Student: A phenylalanine stands out on a loop of our target, eukaryotic dolichol-phosphate mannosyltransferase subunit 1. How does the minibinder meet it?

Target: MADEMETKGEKKYKYSIIIPTYNERLNIAIIVYLIFKHLRDVDFEIIVVDDGSPDGTQEIVKQLQQLYGEDRILLRARAKKLGLGTAYIHGLKHATGDFVVIMDADLSHHPKYLPSFIKKQLETNASIVTGTRYVKGGGVHGWNLMRKLTSRGANVLAQTLLWPGVSDLTGSFRLYKKSALEDVISSCVSKGYVFQMEMIVRATRKGYHIEEVPITFVDRVFGTSKLGGSEIVEYLKGLVYLLLTT

Starting binder: QDEEYEELEKKLKKIKKLFDDNVDLFQKNPDDKKEVFEVLEKLEKRYDKLWKEAEELKKEEEEEEEEKEEEQ

Predicted structure:
């Protein structure tokens, strides 16, 4: 079965795009519009996992369902926020795609990059494709950017101690083979910011084939600000945790 | 560069206000798809323009940091 699909080489896959939301009523409208614009010839579904938003986010999603079809946009509501990893698990339970894309609703990741993830996966047969803010090219450009960031020290320590094989440990914009995501997420226990680092490090340790695509992440205008001191401490704690458990 | 980012943030707030001023269209007229898509298209165009401005500002920032490191 899997070999037959690979030998045809032109099988069209289905993609499930999981978008967790809390108070994202404007952002979800723009993101959904842009996804449909950039993936016109792609078989996909969008799974919005809303954590009980009081701002009308669910009502906007219901309107988007009327515009695009309830078979293309699924709304899965939860009573309250239960942590980011649990939102992914909840959305994944309903995913019917061969591949799953995890994407933030905060407009910091532009949907124009979605075709690049799909193309890279098709070209390489990777199990995971992750977006990276660093230039990928022969390792030298990636390492140069890492050295510039390591004026703070934390990223060099992570690369040296964990040897993750990827240049961006904390970015959330990723495409996963569904079975790979199911396997990796079942092993993860972290919540919040560290969760993304745990996912990719555990995927590396499990031997999954991971590829990277360059993206621009414009968090200063659209997303959260630069990491503060407390987020740096949590990053370092997560590093130690992963070193000891992987 | 802080002043430039603040100007972009103000533009984003204007996009959000434009959406809020039209939200009734999304909630009251579900059969009026053409009007909804026209609003979405206007929002998307403003967002994409803002994104390109922010992307260029971030690229300039990274080039300046790279040049400073090379001078040392």
């Amino acid at each position: 079965m899997a070999d037959e699909m690979e030998t045809k080489g032109e099988k069209k896959y289905k993609y499930s795009i999981i978008i967790p939301t809390y108070n994202e009523r404007l952002n979800i409208a723009i993101i959904v519009y842009l996804i449909f614009k950039h993936l016109r010839d792609v078989d996909f579904e969008i799974i919005v996992v809303d954590d009980g938003s009081p701002d009308g986010t669910q009502e906007i999603v219901k309107q988007l369902q009327q515009l695009y079809g309830e078979d293309r946009i699924l709304l899965r509501a939860r009573a309250k926020k239960l942590g980011l990893g649990t939102a992914y698990i909840h959305g994944l339970k309903h995913a019917t795609g061969d591949f799953v894309v995890i994407m933030d609703a905060d407009l910091s990741h532009h949907p124009k990059y979605l075709p690049s993830f799909i193309k890279k996966q098709l070209e390489t047969n990777a199990s995971i494709v992750t977006g990276t803010r660093y230039v990928k090219g022969g390792g030298v450009h990636g390492w140069n950017l890492m050295r510039k960031l390591t004026s703070r020290g934390a990223n060099v320590l992570a690369q040296t101690l964990l040897w993750p094989g990827v240049s961006d440990l904390t970015g959330s914009f990723r495409l996963y083979k569904k079975s790979a995501l199911e396997d990796v997420i079942s092993s993860c226990v972290s919540k919040g910011y560290v969760f993304q680092m745990e996912m990719i490090v555990r995927a590396t340790r499990k031997g999954y084939h991971i590829e990277e695509v360059p993206i621009t992440f414009v968090d200063r205008v659209f997303g959260t600000s630069k990491l503060g001191g407390s987020e740096i401490v949590e990053y370092l704690k997560g590093l130690v945790y992963l070193l000891l458990t992987t | 560069q802080d002043e430039e980012y603040e100007e972009l943030e103000k533009k984003l707030k204007k996009i959000k206000k434009l959406f809020d001023d039209n939200v009734d269209l999304f909630q009251k007229n579900p059969d009026d798809k053409k009007e909804v898509f026209e609003v979405l298209e206007k929002l998307e165009k403003r967002y994409d323009k803002l994104w390109k401005e922010a992307e260029e500002l971030k690229k300039e920032e990274e080039e300046e940091e790279e040049e400073k490191e090379e001078e040392q």

Tutor: That is target F222, contacted by L12 on the binder's first helix and Y47, L50 and W51 on its second. All structures and binding effects here are predicted rather than measured. Each mutant is built on and compared with the baseline, the best design so far.

Student: What about L to M at position 12 and E to M at 41?

Tutor: A large predicted loss. Binder L12 rests against target F222, while E41 only grazes target Y33. The mutant cannot be placed reliably, so its contacts offer no explanation.

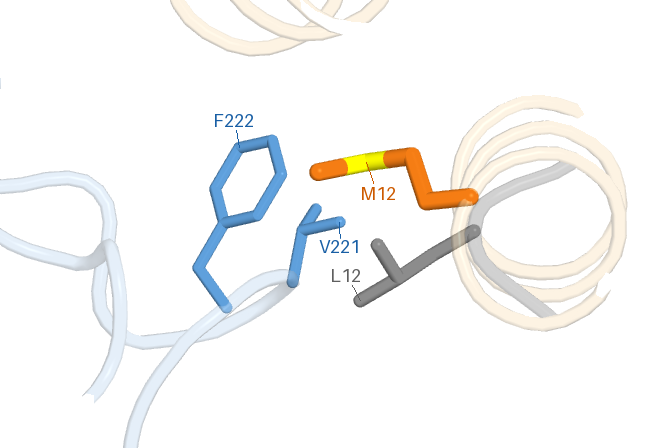
L to M at position 12 near target V221 and F222, with the old side chain gray, the new orange and target residues blue. Throughout, dashed lines are the polar contacts of just the one model drawn; some don't hold up in repeat predictions, and the text doesn't count them.

Student: And W to Y at position 51 with E to A at 55?

Tutor: Predicted affinity is much lower. Tyrosine hydrogen-bonds to the target's L107 backbone but gives up tryptophan's contacts with S108, H109 and F222. Alanine cannot keep glutamate's salt bridge to target K112 or hydrogen bond to T216. The binder shifts, and either mutation could be responsible.

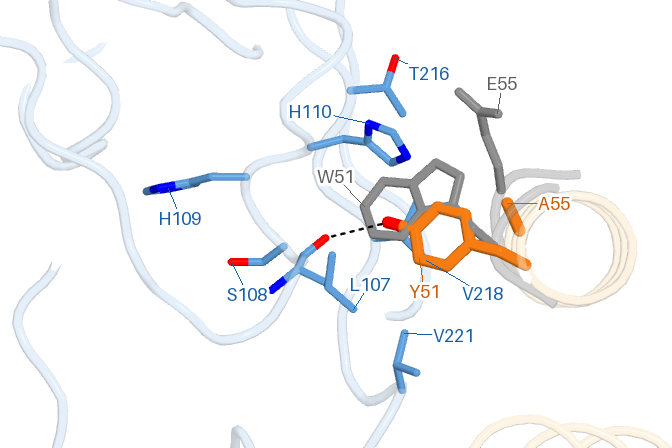
W to Y at position 51 and E to A at 55, near target L107, H110 and T216.

Student: L to T at position 12 and D to Q at 20?

Tutor: That comes out far behind in the prediction. Threonine touches target V221 and F222 but offers less hydrophobic surface, which may matter. Glutamine exchanges a salt bridge with target R25 for contact with L26.

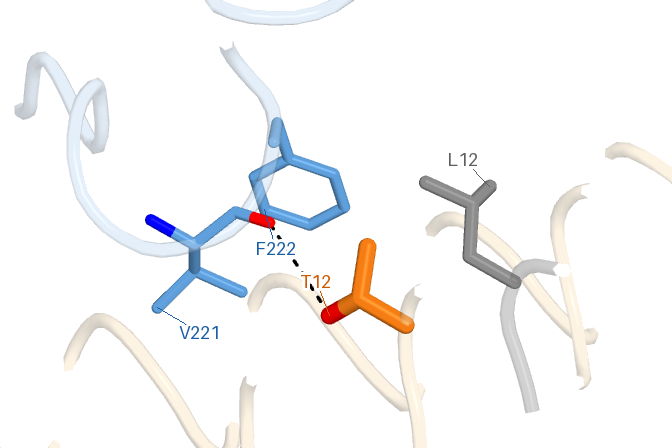
L to T at position 12, beside target V221 and F222.

Student: Y to Q at position 5, P to H at 30, E to Q at 66 and E to W at 69?

Tutor: These are expected to reduce affinity. Binder Y5 lies against target R220 and V221, whereas glutamine finds no lasting partner. The binder shifts, and its D2, L8 and L12 lose contacts with that loop, a plausible cause. Binder H30, between the helices, meets target Q63; positions 66 and 69 hold nothing steadily.

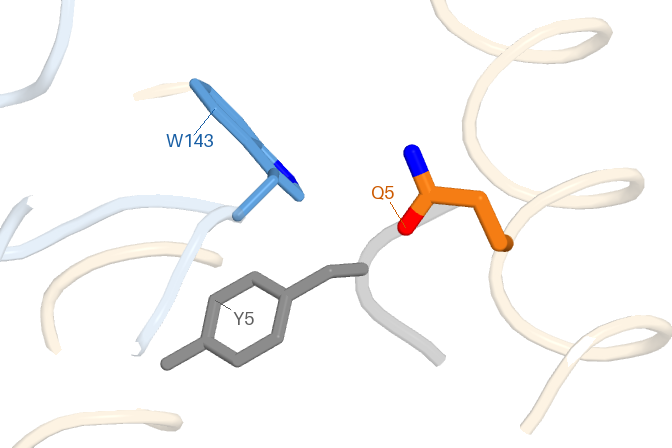
Y to Q at position 5, with target W143.

Student: F to W at position 19, D to S at 48, E to M at 66 and E to K at 69?

Tutor: They are predicted to destabilize the complex greatly. Binder F19 nestles among target R25, L26, A29 and I60, and binder D48 hydrogen-bonds to target H110. Tryptophan might crowd its site, but no dependable arrangement emerges to check.

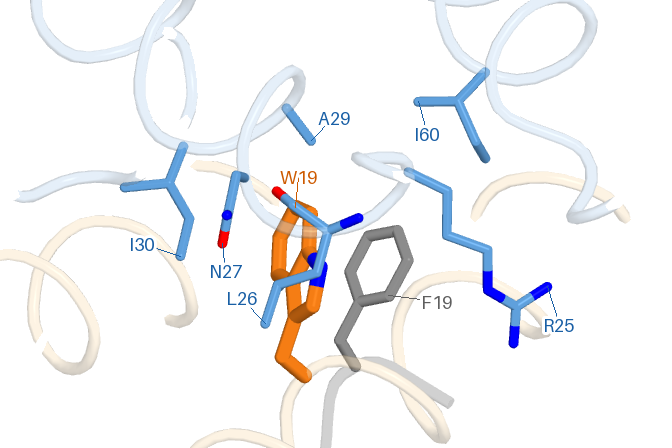
F to W at position 19, near target R25, L26, A29 and I60.

Student: D to Y at position 20, F to Q at 26, Q to D at 27 and A to W at 54?

Tutor: Predicted affinity is far lower. The mutations remove the charge pairing with target R25 and the ring against target I60 and Q63. With the mutant's placement uncertain, none can be singled out.

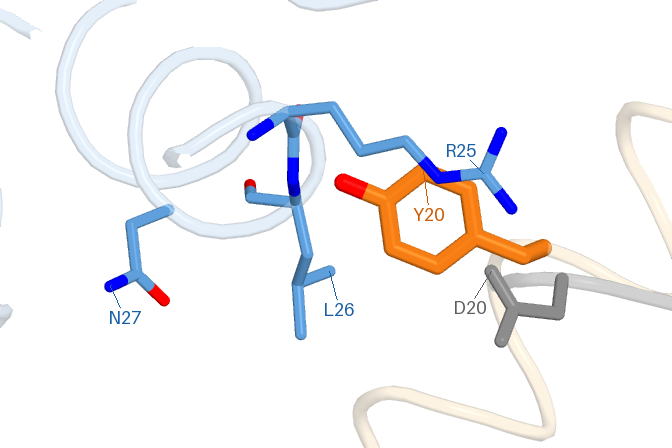
D to Y at position 20, beside target R25, L26 and N27.

Student: Y to W at position 5, K to I at 33, D to Q at 48 and W to N at 51?

Tutor: The predicted loss is large. All the original residues touch the target, and the mutant has no reliable placement. Small, polar asparagine seems a poor substitute for a ring spanning target H110, V218 and F222, though its effect isn't isolated.

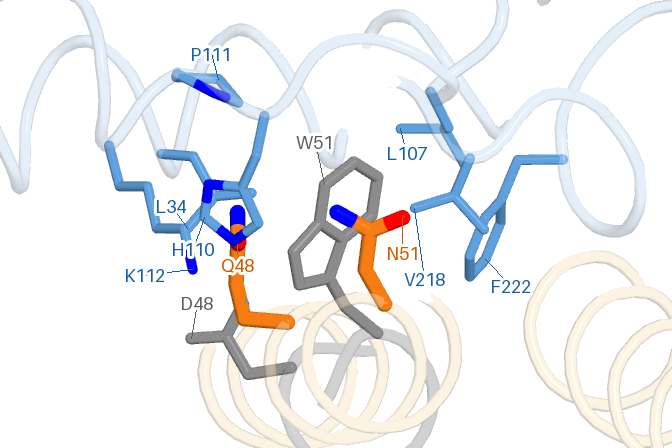
W to N at position 51 and D to Q at 48, near target H110, V218 and F222.

Student: L to S at position 40 and E to D at 55?

Tutor: The pair is expected to reduce affinity sharply. Binder L40 covers target A29 and Y33, while E55 reaches target K112 and T216. Both replacements are shorter and may fall out of reach, but the new geometry is unresolved.

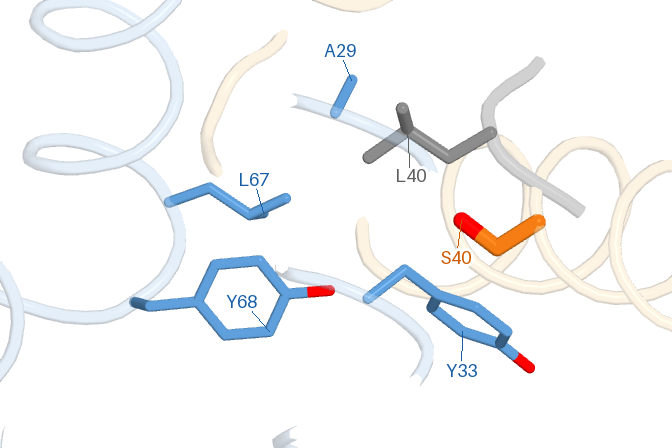
L to S at position 40, near target A29 and Y33.

Student: I to F at position 15, V to L at 23, F to Y at 26 and V to I at 36?

Tutor: This mutant falls well behind in the prediction. Binder F15 and L23 gain contact with target I30 and L64, respectively. The ring at 26 moves from target I60 and Q63 to L67, which position 36 releases. The added bulk may disturb the fit.

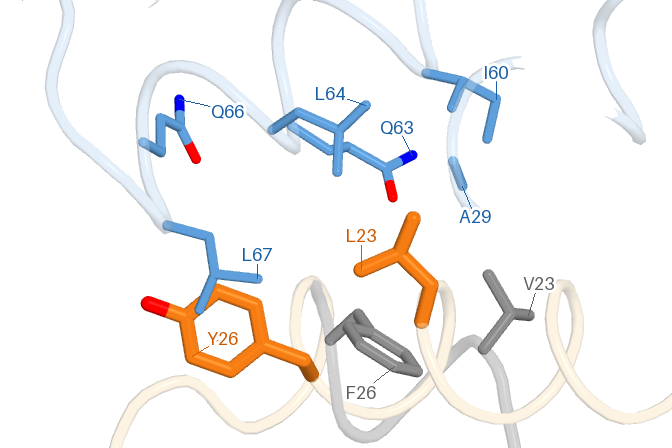
V to L at position 23 and F to Y at 26, near target I60, L64 and L67.

Student: F to Y at position 26 with E to V at 41?

Tutor: Again a large predicted loss, without a trustworthy bound structure. An added hydroxyl may suit the surface around target I60 poorly, but tyrosine is never tested alone.

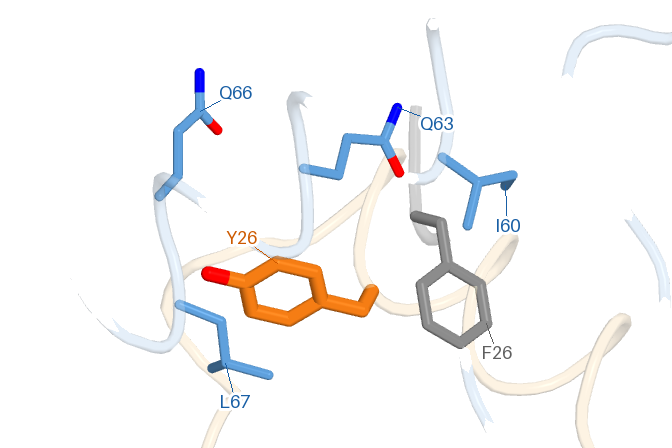
F to Y at position 26, near target I60, Q63 and L67.

Student: D to N at position 20 and E to K at 41?

Tutor: A predicted gain, and both mutations enter the baseline. Asparagine replaces the salt bridge to target R25 with hydrogen bonds to the R25 and L26 backbone. Its amide can donate hydrogen bonds, unlike aspartate, and may fit better than the longer glutamine or bulky tyrosine. Binder K16 also gains target N27 and I30. Position 41 still only brushes target Y33, though its charge could contribute.

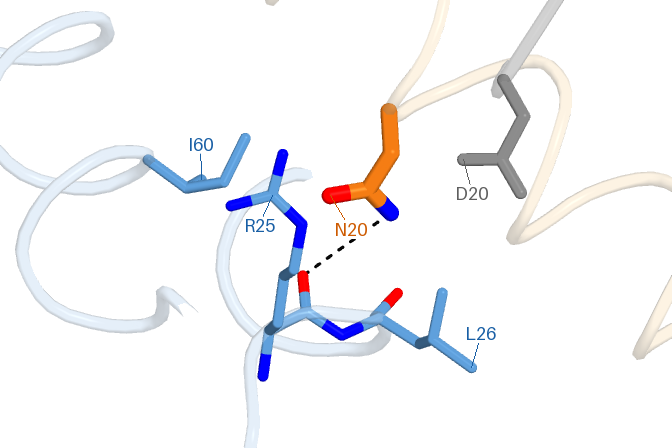
D to N at position 20, beside target R25, L26 and I60.

Student: D to R at position 24 and Q to A at 27?

Tutor: Predicted affinity is about unchanged, so the baseline stays. Both positions lose hydrogen bonds to target Q63, and a salt bridge with target R25 becomes a meeting of positive charges. New contacts, including binder N20 against target I60, may compensate.

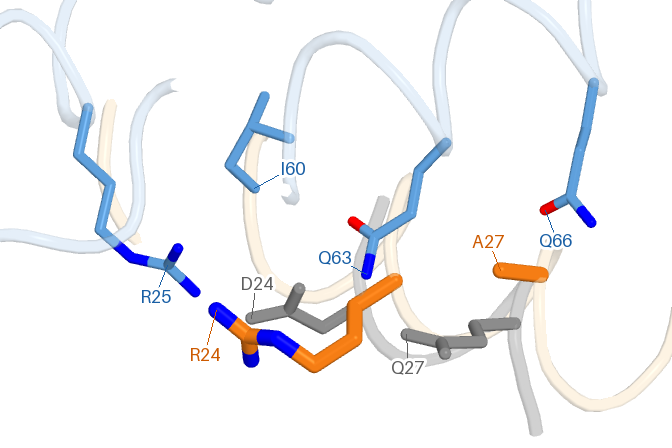
D to R at position 24 and Q to A at 27, near target R25 and Q63.

Student: Y to D at position 5, E to R at 9, Y to V at 47 and A to F at 54?

Tutor: These are predicted to destabilize the complex severely. Valine lacks tyrosine's reach across target I30, L34 and F222, and positions 5 and 9 leave target V221 as the binder shifts. Binder F54 meets target H141 and V218, apparently without making up the difference.

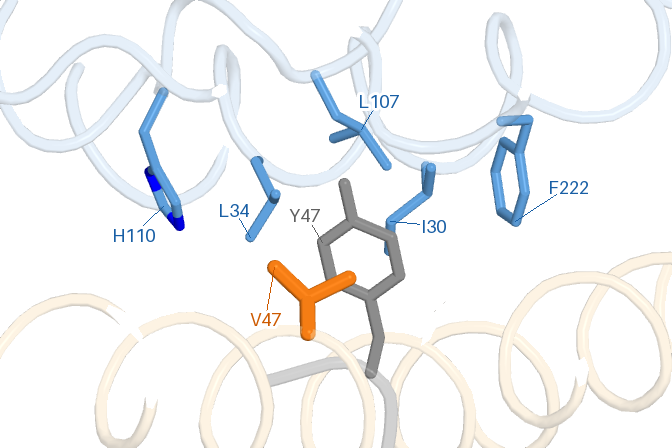
Y to V at position 47, near target I30, L34 and F222.

Student: E to R at position 9, K to L at 16, D to R at 24 and K to Q at 58?

Tutor: Together they are expected to enhance affinity, and all join the baseline. Where lysine 58 simply leaned on target V218, glutamine hydrogen-bonds to the backbone of F217, D219 and R220. Binder L16 loses a hydrogen bond to target N27 but gives L26, I30 and L107 a fully nonpolar neighbour. Binder R9 bonds to the target's R220 backbone. These features may outweigh placing R9 and R24 near target arginines.

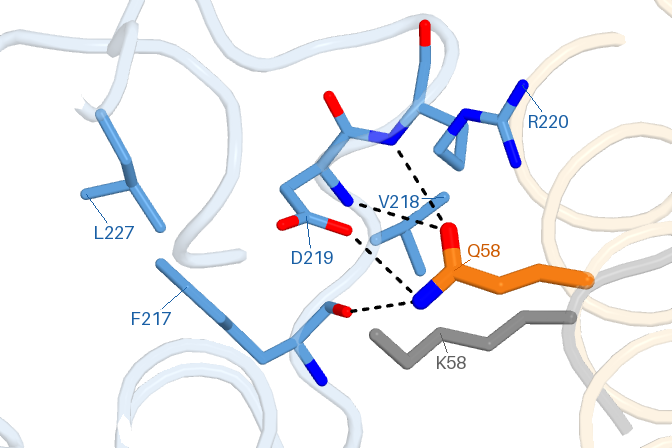
K to Q at position 58, beside target F217, V218, D219 and R220.

Student: W to Y at position 51 and A to F at 54?

Tutor: They come out roughly level in the prediction and aren't kept. Tyrosine trades target S108 and F222 for a hydrogen bond to the L107 backbone, while phenylalanine spreads over target V218, R220 and V221. This hints that losing binder E55 mattered in the earlier tyrosine 51 mutant, although the backgrounds differ.

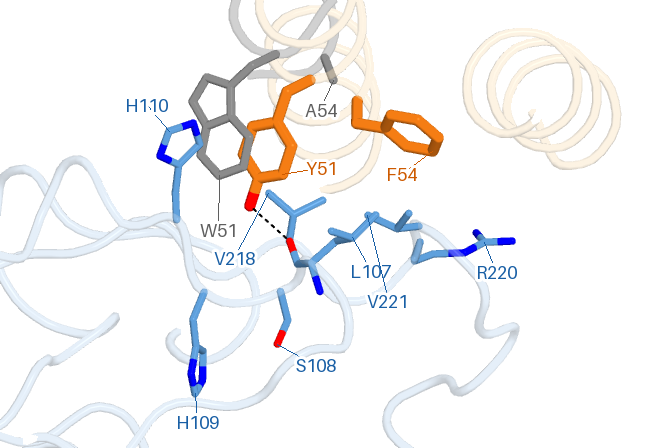
W to Y at position 51 and A to F at 54, near target L107, H110, V218 and R220.

Student: Which design is best overall?

Tutor: The one carrying R9, L16, N20, R24, K41 and Q58, with higher predicted affinity than the start: QDEEYEELRKKLKKILKLFNDNVRLFQKNPDDKKEVFEVLKKLEKRYDKLWKEAEELQKEEEEEEEEKEEEQ

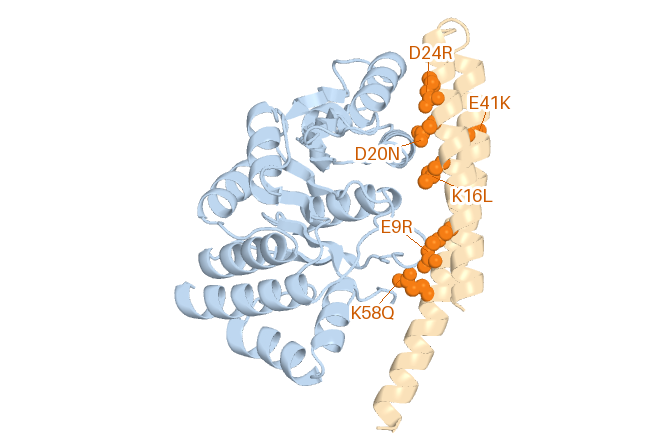
The final complex, target pale blue and binder pale orange, with side chains changed from the start as orange spheres.

Student: So what does this target want?

Tutor: The predictions favor a hydrophobic core: binder Y5 and L12 along target R220 to F222, L16 and F19 around target I30, F26 and L40 against the target's helices, and large aromatics at 47 and 51. Around it they favor amides at 20 and 58 that reach the target's loop backbone, and glutamate at 55 beside target T216. They argue against shrinking the core residues, making them polar or adding bulk at several packed positions together. Since every mutant combines changes, each single-position preference remains an inference.